# Side-chain requirements for a nanobody against MinC

The site considered here, on the probable septum site-determining protein MinC from Armatimonas, combines nonpolar side chains on β-strands with polar and charged loops. A binder has to cover the former while replacing the hydrogen bonds that the latter make with water. All structures and binding effects below are computed, and none of the nanobodies has been made or assayed.

Target sequence: MQELEIKGWRNGLLVVLPDSGEWDTVREALEARLSEAKDGRTFWRGAQVTLDFGGRTLDGEGVGSLCEWLRSFWGLIPLAAVAADPQTRAACEKLVLKTYDVLPTIQKATADWETHTTAATSTATSAPASAPAAPSSELNNALYLYRSVRSGQRVEHSGNLVICGDVSQDAEVIATGDIIVVGRLRGRPHAGCQGDESAKIIASELRAPQIRIAGKIAAAPPDEGLRAEKRSAEVARIENGEIQVFPL

Starting nanobody: EVQLLESGGGEVQPGGSLRLSCAASGFTGRILGMSWYRQAPGKQREWVSTILVVGVTTYAESVKGRFTISRDNAKNTLYLQMSSLRAEDTAVYYCATLTFKSDGDEDEHKMYWGQGTLVTVKP

Numbering is sequential along each chain and follows no antibody scheme. Initially, binder L32, L52, V54 and V56 cover a patch formed by target C164, I180, V182, I202, S204 and A233. CDR3 lies along target Y146 to R150, and binder R30 forms a salt bridge with target D166. All substitutions are in the binder.

## 1. L52P, G104A and M111H

With L52P in CDR2 and G104A and M111H in CDR3, the design is expected to be a weaker binder than the start. Originally, L52 rests on target V182, the G104 backbone hydrogen-bonds to target R150, and M111 has no stable contact. The variant cannot be placed reliably. Adding proline or removing glycine could restrict the loops, but the effects are not separated.

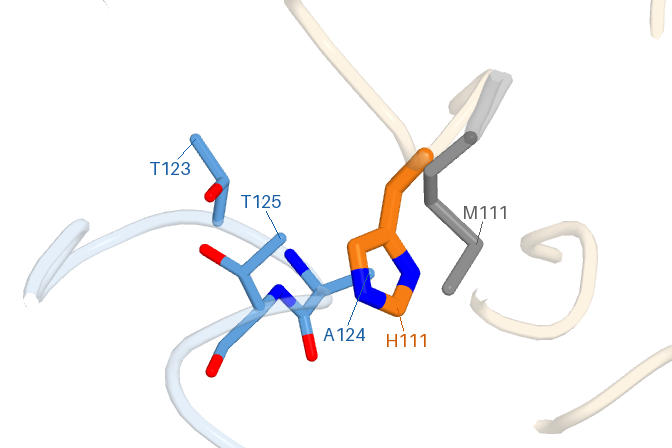
M111H overlaid on the earlier pose, with the old side chain gray, the new one orange and target T123, A124 and T125 blue. Only one of the repeated predictions is pictured each time, with dashes for its possible hydrogen bonds; the text counts only contacts that most of the models share.

## 2. T58M and H109A

Combining T58M in CDR2 with H109A in CDR3 is predicted to be deleterious. T58 touches target L139, while H109 lies against target Y146 and hydrogen-bonds to the backbones of Y146 and C164. No dependable pose emerges afterwards. Loss of the imidazole is a plausible cause, although the longer methionine may contribute.

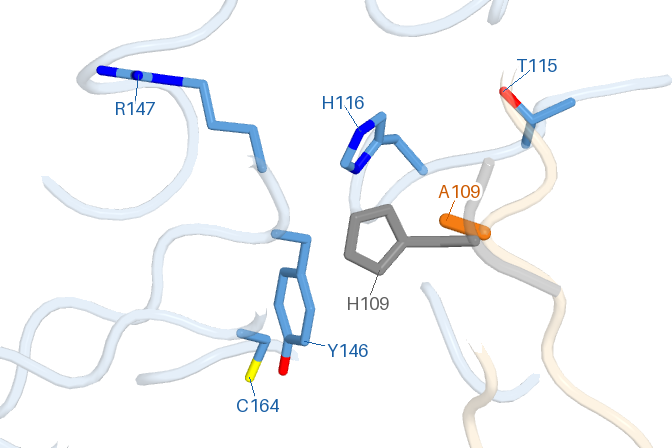
H109A overlaid on the earlier pose, near target Y146, R147 and C164.

## 3. G33H

G33H in CDR1 makes the nanobody more likely to bind, by the model. Glycine has no steady partner, whereas histidine, in a different overall pose, both packs against target Y146 and hydrogen-bonds to it. A polar ring probably suits tyrosine because it can engage both the aromatic surface and the hydroxyl. G33H is carried forward.

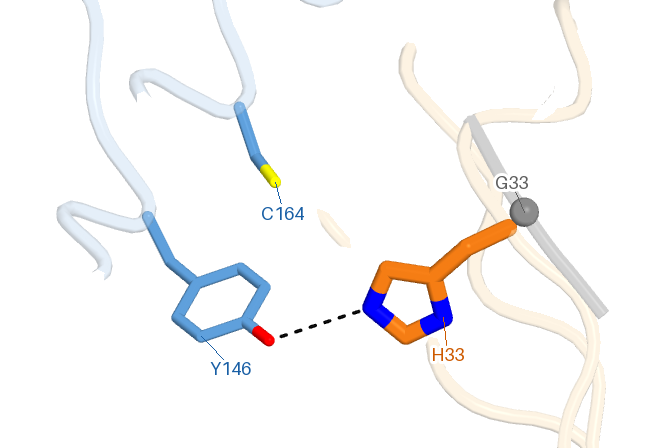
G33H beside target Y146 and C164.

## 4. V54S

The modelled interaction gets much weaker when V54S is added to the best design so far. Valine in this CDR2 position sits against target I202, S204 and A233, and with serine the pose is uncertain. A small hydroxyl side chain presumably covers this largely nonpolar surface poorly.

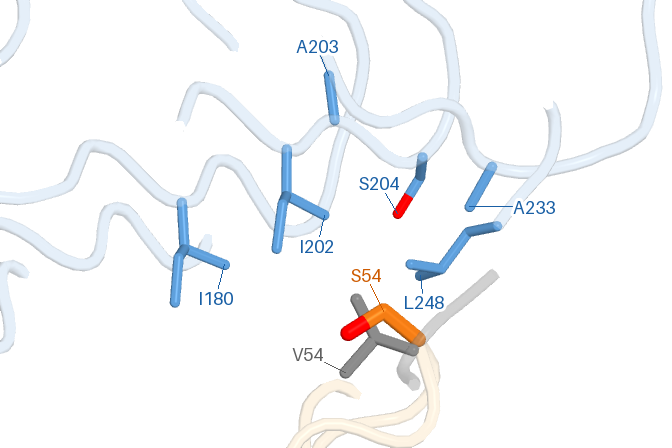
V54S with target I202, S204, A233 and their neighbours.

## 5. T58F

T58F is predicted to be strongly deleterious. Threonine in this part of CDR2 leans on target L139, but the phenylalanine variant has no well-defined placement. Since leucine is ordinarily a good partner for an aromatic ring, the result suggests a shortage of room.

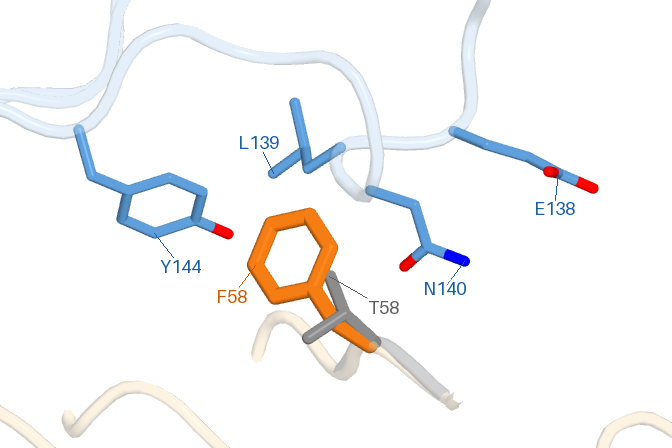
T58F superposed on the earlier pose, near target E138, L139, N140 and Y144.

## 6. T58W and D107Q

A design carrying T58W and the CDR3 substitution D107Q is far less likely to bind, by the model. Beforehand, T58 meets target L139, and D107 hydrogen-bonds to target S148 and pairs with target R150. The new contacts cannot be assigned. Tryptophan adds bulk and glutamine removes a charge, and either could be responsible.

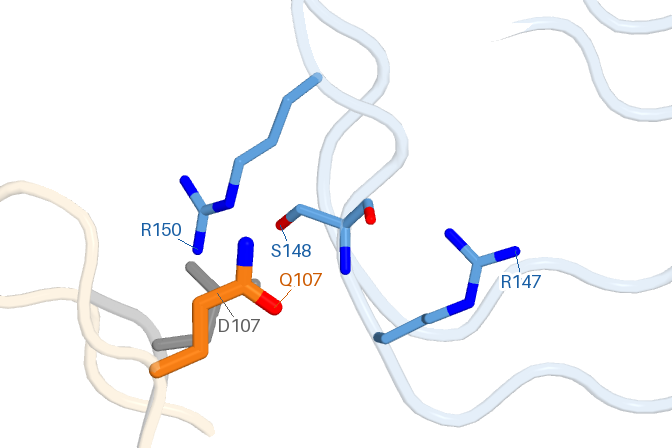
D107Q superposed on the earlier pose, near target R147, S148 and R150.

## 7. V54Q

V54Q is expected to give a much weaker binder. The valine's fit against target I202, S204 and A233 gives way to an unresolved pose. Glutamine is larger than valine and serine is smaller, so their shared polarity is a likelier explanation than size alone.

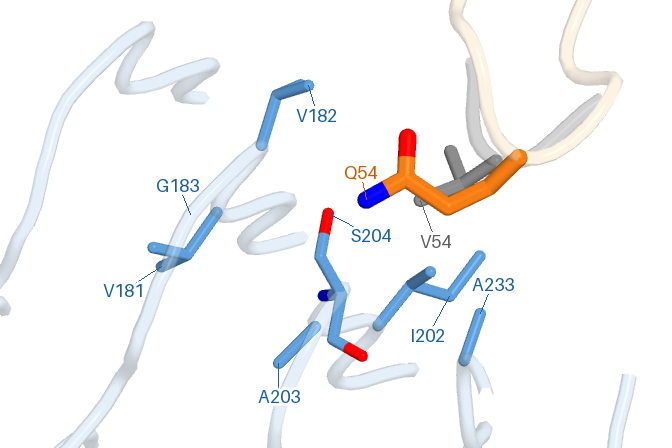
V54Q overlaid on the earlier pose, near target V182, I202, S204 and A233.

## 8. V54F and D105Q

With V54F and the CDR3 substitution D105Q, the modelled interaction gets weaker. In a shifted pose, F54 keeps the valine's partners and also reaches target I180, V182, A203 and L248. Q105 only grazes target R150, to which the D105 backbone was hydrogen-bonded. The lost bond or the cost of accommodating the ring may outweigh the broader packing.

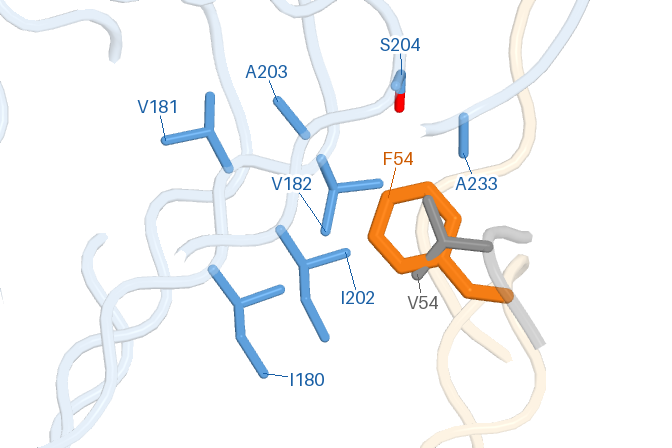
V54F among target I180, V182, I202, A203, S204 and A233.

## 9. L52D and L98N

Together, L52D in CDR2 and L98N in CDR3 are predicted to be highly deleterious. The leucines contact target V182 and Y146, respectively, and their replacements yield no trustworthy pose. Burying a carboxylate beside valine would be costly, as might exchanging hydrocarbon for an amide beside the tyrosine.

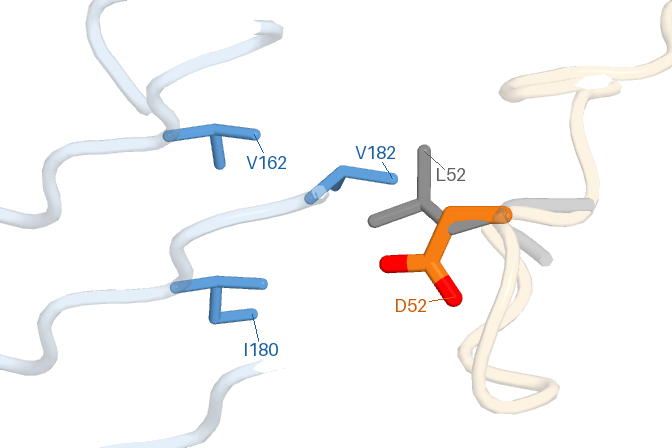
L52D overlaid on the earlier pose, facing target V162, I180 and V182.

## 10. L32Y, L52G and L98I

By the model, binding is far less likely with L32Y in CDR1 plus L52G and L98I. L32 normally covers target C164 and V182, L52 also meets V182, and L98 meets target Y146. The variant's position is undetermined. Enlarging one side chain and deleting another may spoil the fit around V182, though no substitution is isolated.

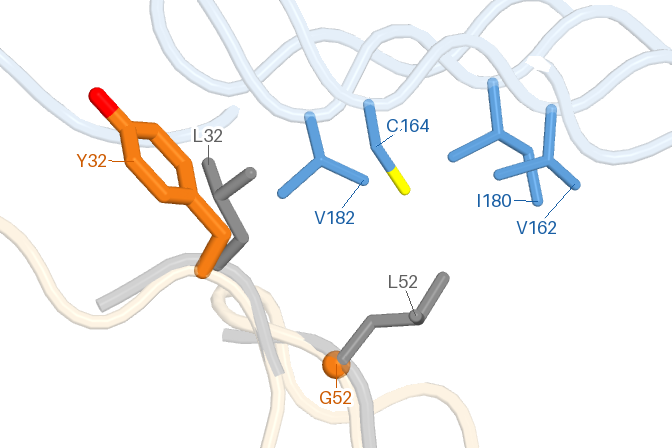
L32Y and L52G superposed on the earlier pose, with target V162, C164, I180 and V182.

## 11. Y59Q and H109S

Y59Q in CDR2, paired with H109S, is expected to produce a weaker binder. The Y59 backbone hydrogen-bonds to target N140, while H109 contacts target Y146 and bonds to the C164 backbone. No reliable pose follows the change. Glutamine retains the backbone groups, so loss of the histidine is the more direct explanation, although a role for Y59Q remains possible.

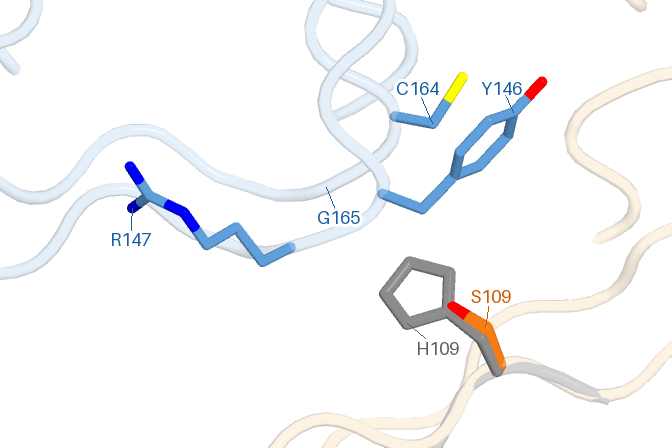
H109S overlaid on the earlier pose, near target Y146, C164 and G165.

## 12. L52S

L52S alone makes the modelled interaction much weaker. Leucine lies against target V182, whereas the serine variant cannot be positioned with confidence. This single substitution suggests a need for nonpolar bulk here, consistent with the combinations containing proline, aspartate or glycine.

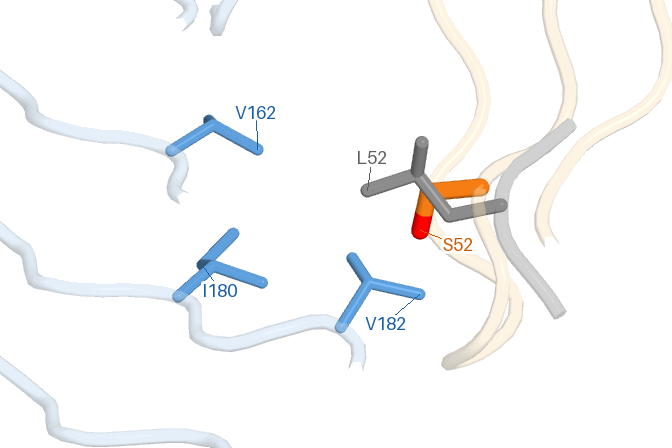
L52S superposed on the earlier pose, facing target V162, I180 and V182.

## 13. L98V and F100M

The CDR3 pair L98V and F100M is predicted to be strongly beneficial. V98 preserves the contact with target Y146, and M100 stays on target G165 while giving up the phenylalanine's contact with D166. As the pose shifts, binder L52 reaches target I180 and binder H109 regains its hydrogen bond to the Y146 backbone. Less bulky nonpolar side chains may let the surrounding residues settle better, but neither can be credited alone. Both are carried forward with G33H.

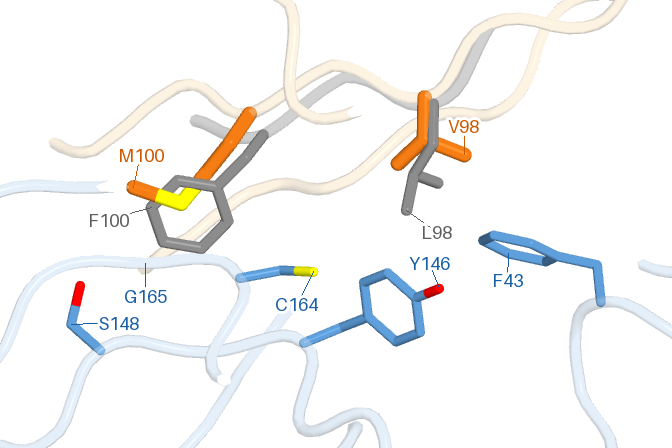
L98V and F100M near target Y146, C164 and G165, with the previous binder overlaid on the new pose.

## 14. T58V

T58V is predicted to be roughly neutral. Although the pose differs, valine contacts target L139 as threonine does. The two have similar shapes, which suggests that the hydroxyl is dispensable. The best design so far keeps T58.

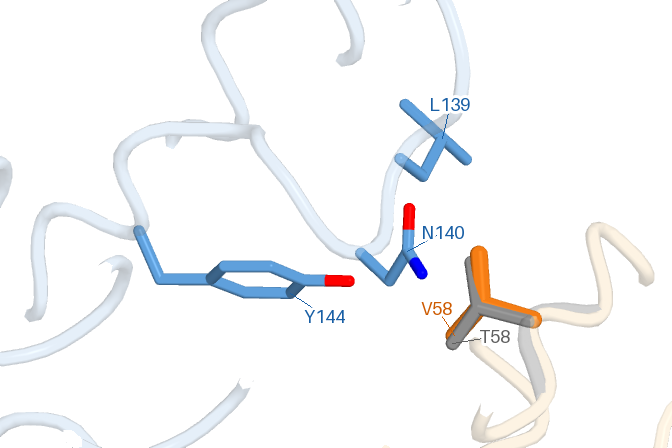
T58V near target L139, N140 and Y144, with the previous binder overlaid on the new pose.

## 15. T57R, T58S and K110R

With T57R and T58S in CDR2 and K110R in CDR3, the nanobody is expected to be a stronger binder. T57 has no steady contact, but R57 forms backbone-to-backbone hydrogen bonds with target S137 and L139. S58 only brushes target L139 and Y144, and position 110 has no lasting partner before or after.

The pose shifts, bringing binder L52 onto target Y144, binder Y59 onto target E138, and framework K64 into a hydrogen bond with target N140. A smaller residue at 58 may help the backbones approach, but this is not isolated, and the new bonds at 57 do not involve arginine's charge. All three substitutions are carried forward.

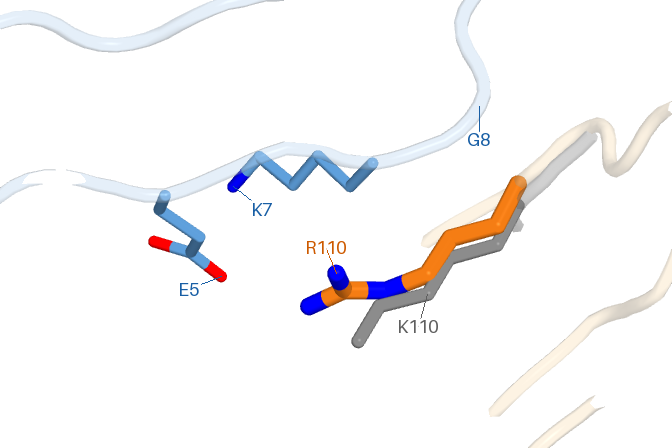
K110R with target E5, K7 and G8, the previous binder being superposed on the new pose.

## 16. R30T, E106D and M111Y

R30T in CDR1, with E106D and M111Y in CDR3, leaves the design less likely to bind, by the model. T30 loses the salt bridge to target D166 and finds no stable replacement. Position 106 still only skims target R150, and position 111 trades marginal contact with target G8, W9 and G12 for marginal contact with Y146. The shifted pose also lacks the bond from binder K64 to target N140. These polar losses plausibly account for the decline.

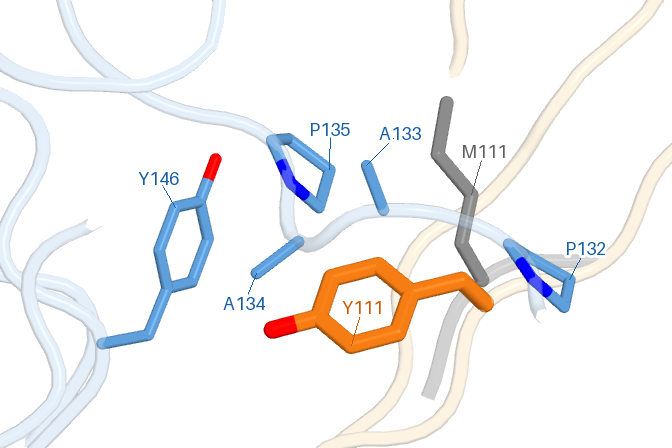
M111Y near target P132 to P135 and Y146, with the previous binder overlaid on the new pose.

## 17. D107M

The modelled interaction gets far weaker with D107M. In the best design so far, this aspartate hydrogen-bonds to the side chain and backbone of target S148. Methionine instead lies against target G165 in a different pose. Nonpolar contact apparently cannot replace a carboxylate that holds CDR3 to this loop.

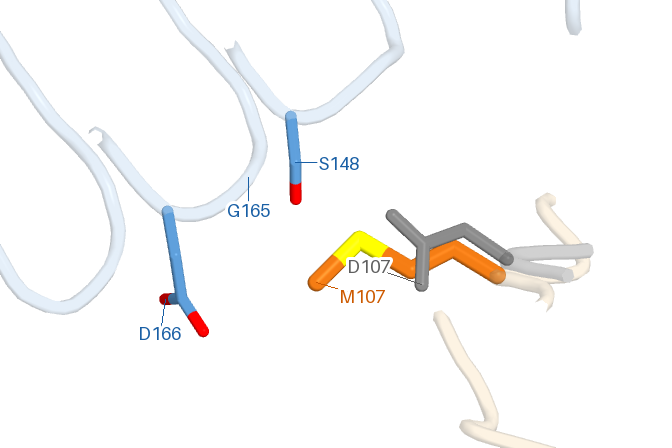
D107M near target S148, G165 and D166, with the previous binder superposed on the new pose.

## Resulting design and interface preferences

The best design overall carries G33H, T57R, T58S, L98V, F100M and K110R. It is expected to be a much stronger binder than the start, and its interface is modelled with confidence.

Final sequence: EVQLLESGGGEVQPGGSLRLSCAASGFTGRILHMSWYRQAPGKQREWVSTILVVGVRSYAESVKGRFTISRDNAKNTLYLQMSSLRAEDTAVYYCATVTMKSDGDEDEHRMYWGQGTLVTVKP

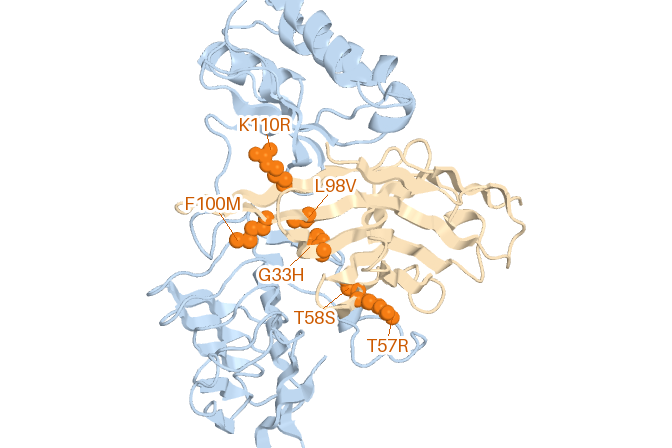
The final complex, with the target pale blue, the binder pale orange and side chains that differ from the start as orange spheres.

The predictions favor a nonpolar core in which binder L32, L52, V54 and V56 cover the target strands around I180, V182 and I202. The evidence is clearest for leucine at 52 and valine at 54. Around target Y146, they favor histidine at binder 33 and, on evidence from combined substitutions, histidine at 109 and the moderately sized nonpolar pair V98 and M100.

At the edges, the favored interactions are polar: binder D107 with target S148, binder R30 with target D166, binder K64 with target N140, and the backbone of binder 57 with target S137 and L139. Binder position 58 appears best kept small, as serine, threonine or valine. The predictions argue against polar side chains at 52 or 54, an aromatic ring at 58, and exchanging the hydrogen bonds at 107 for nonpolar packing.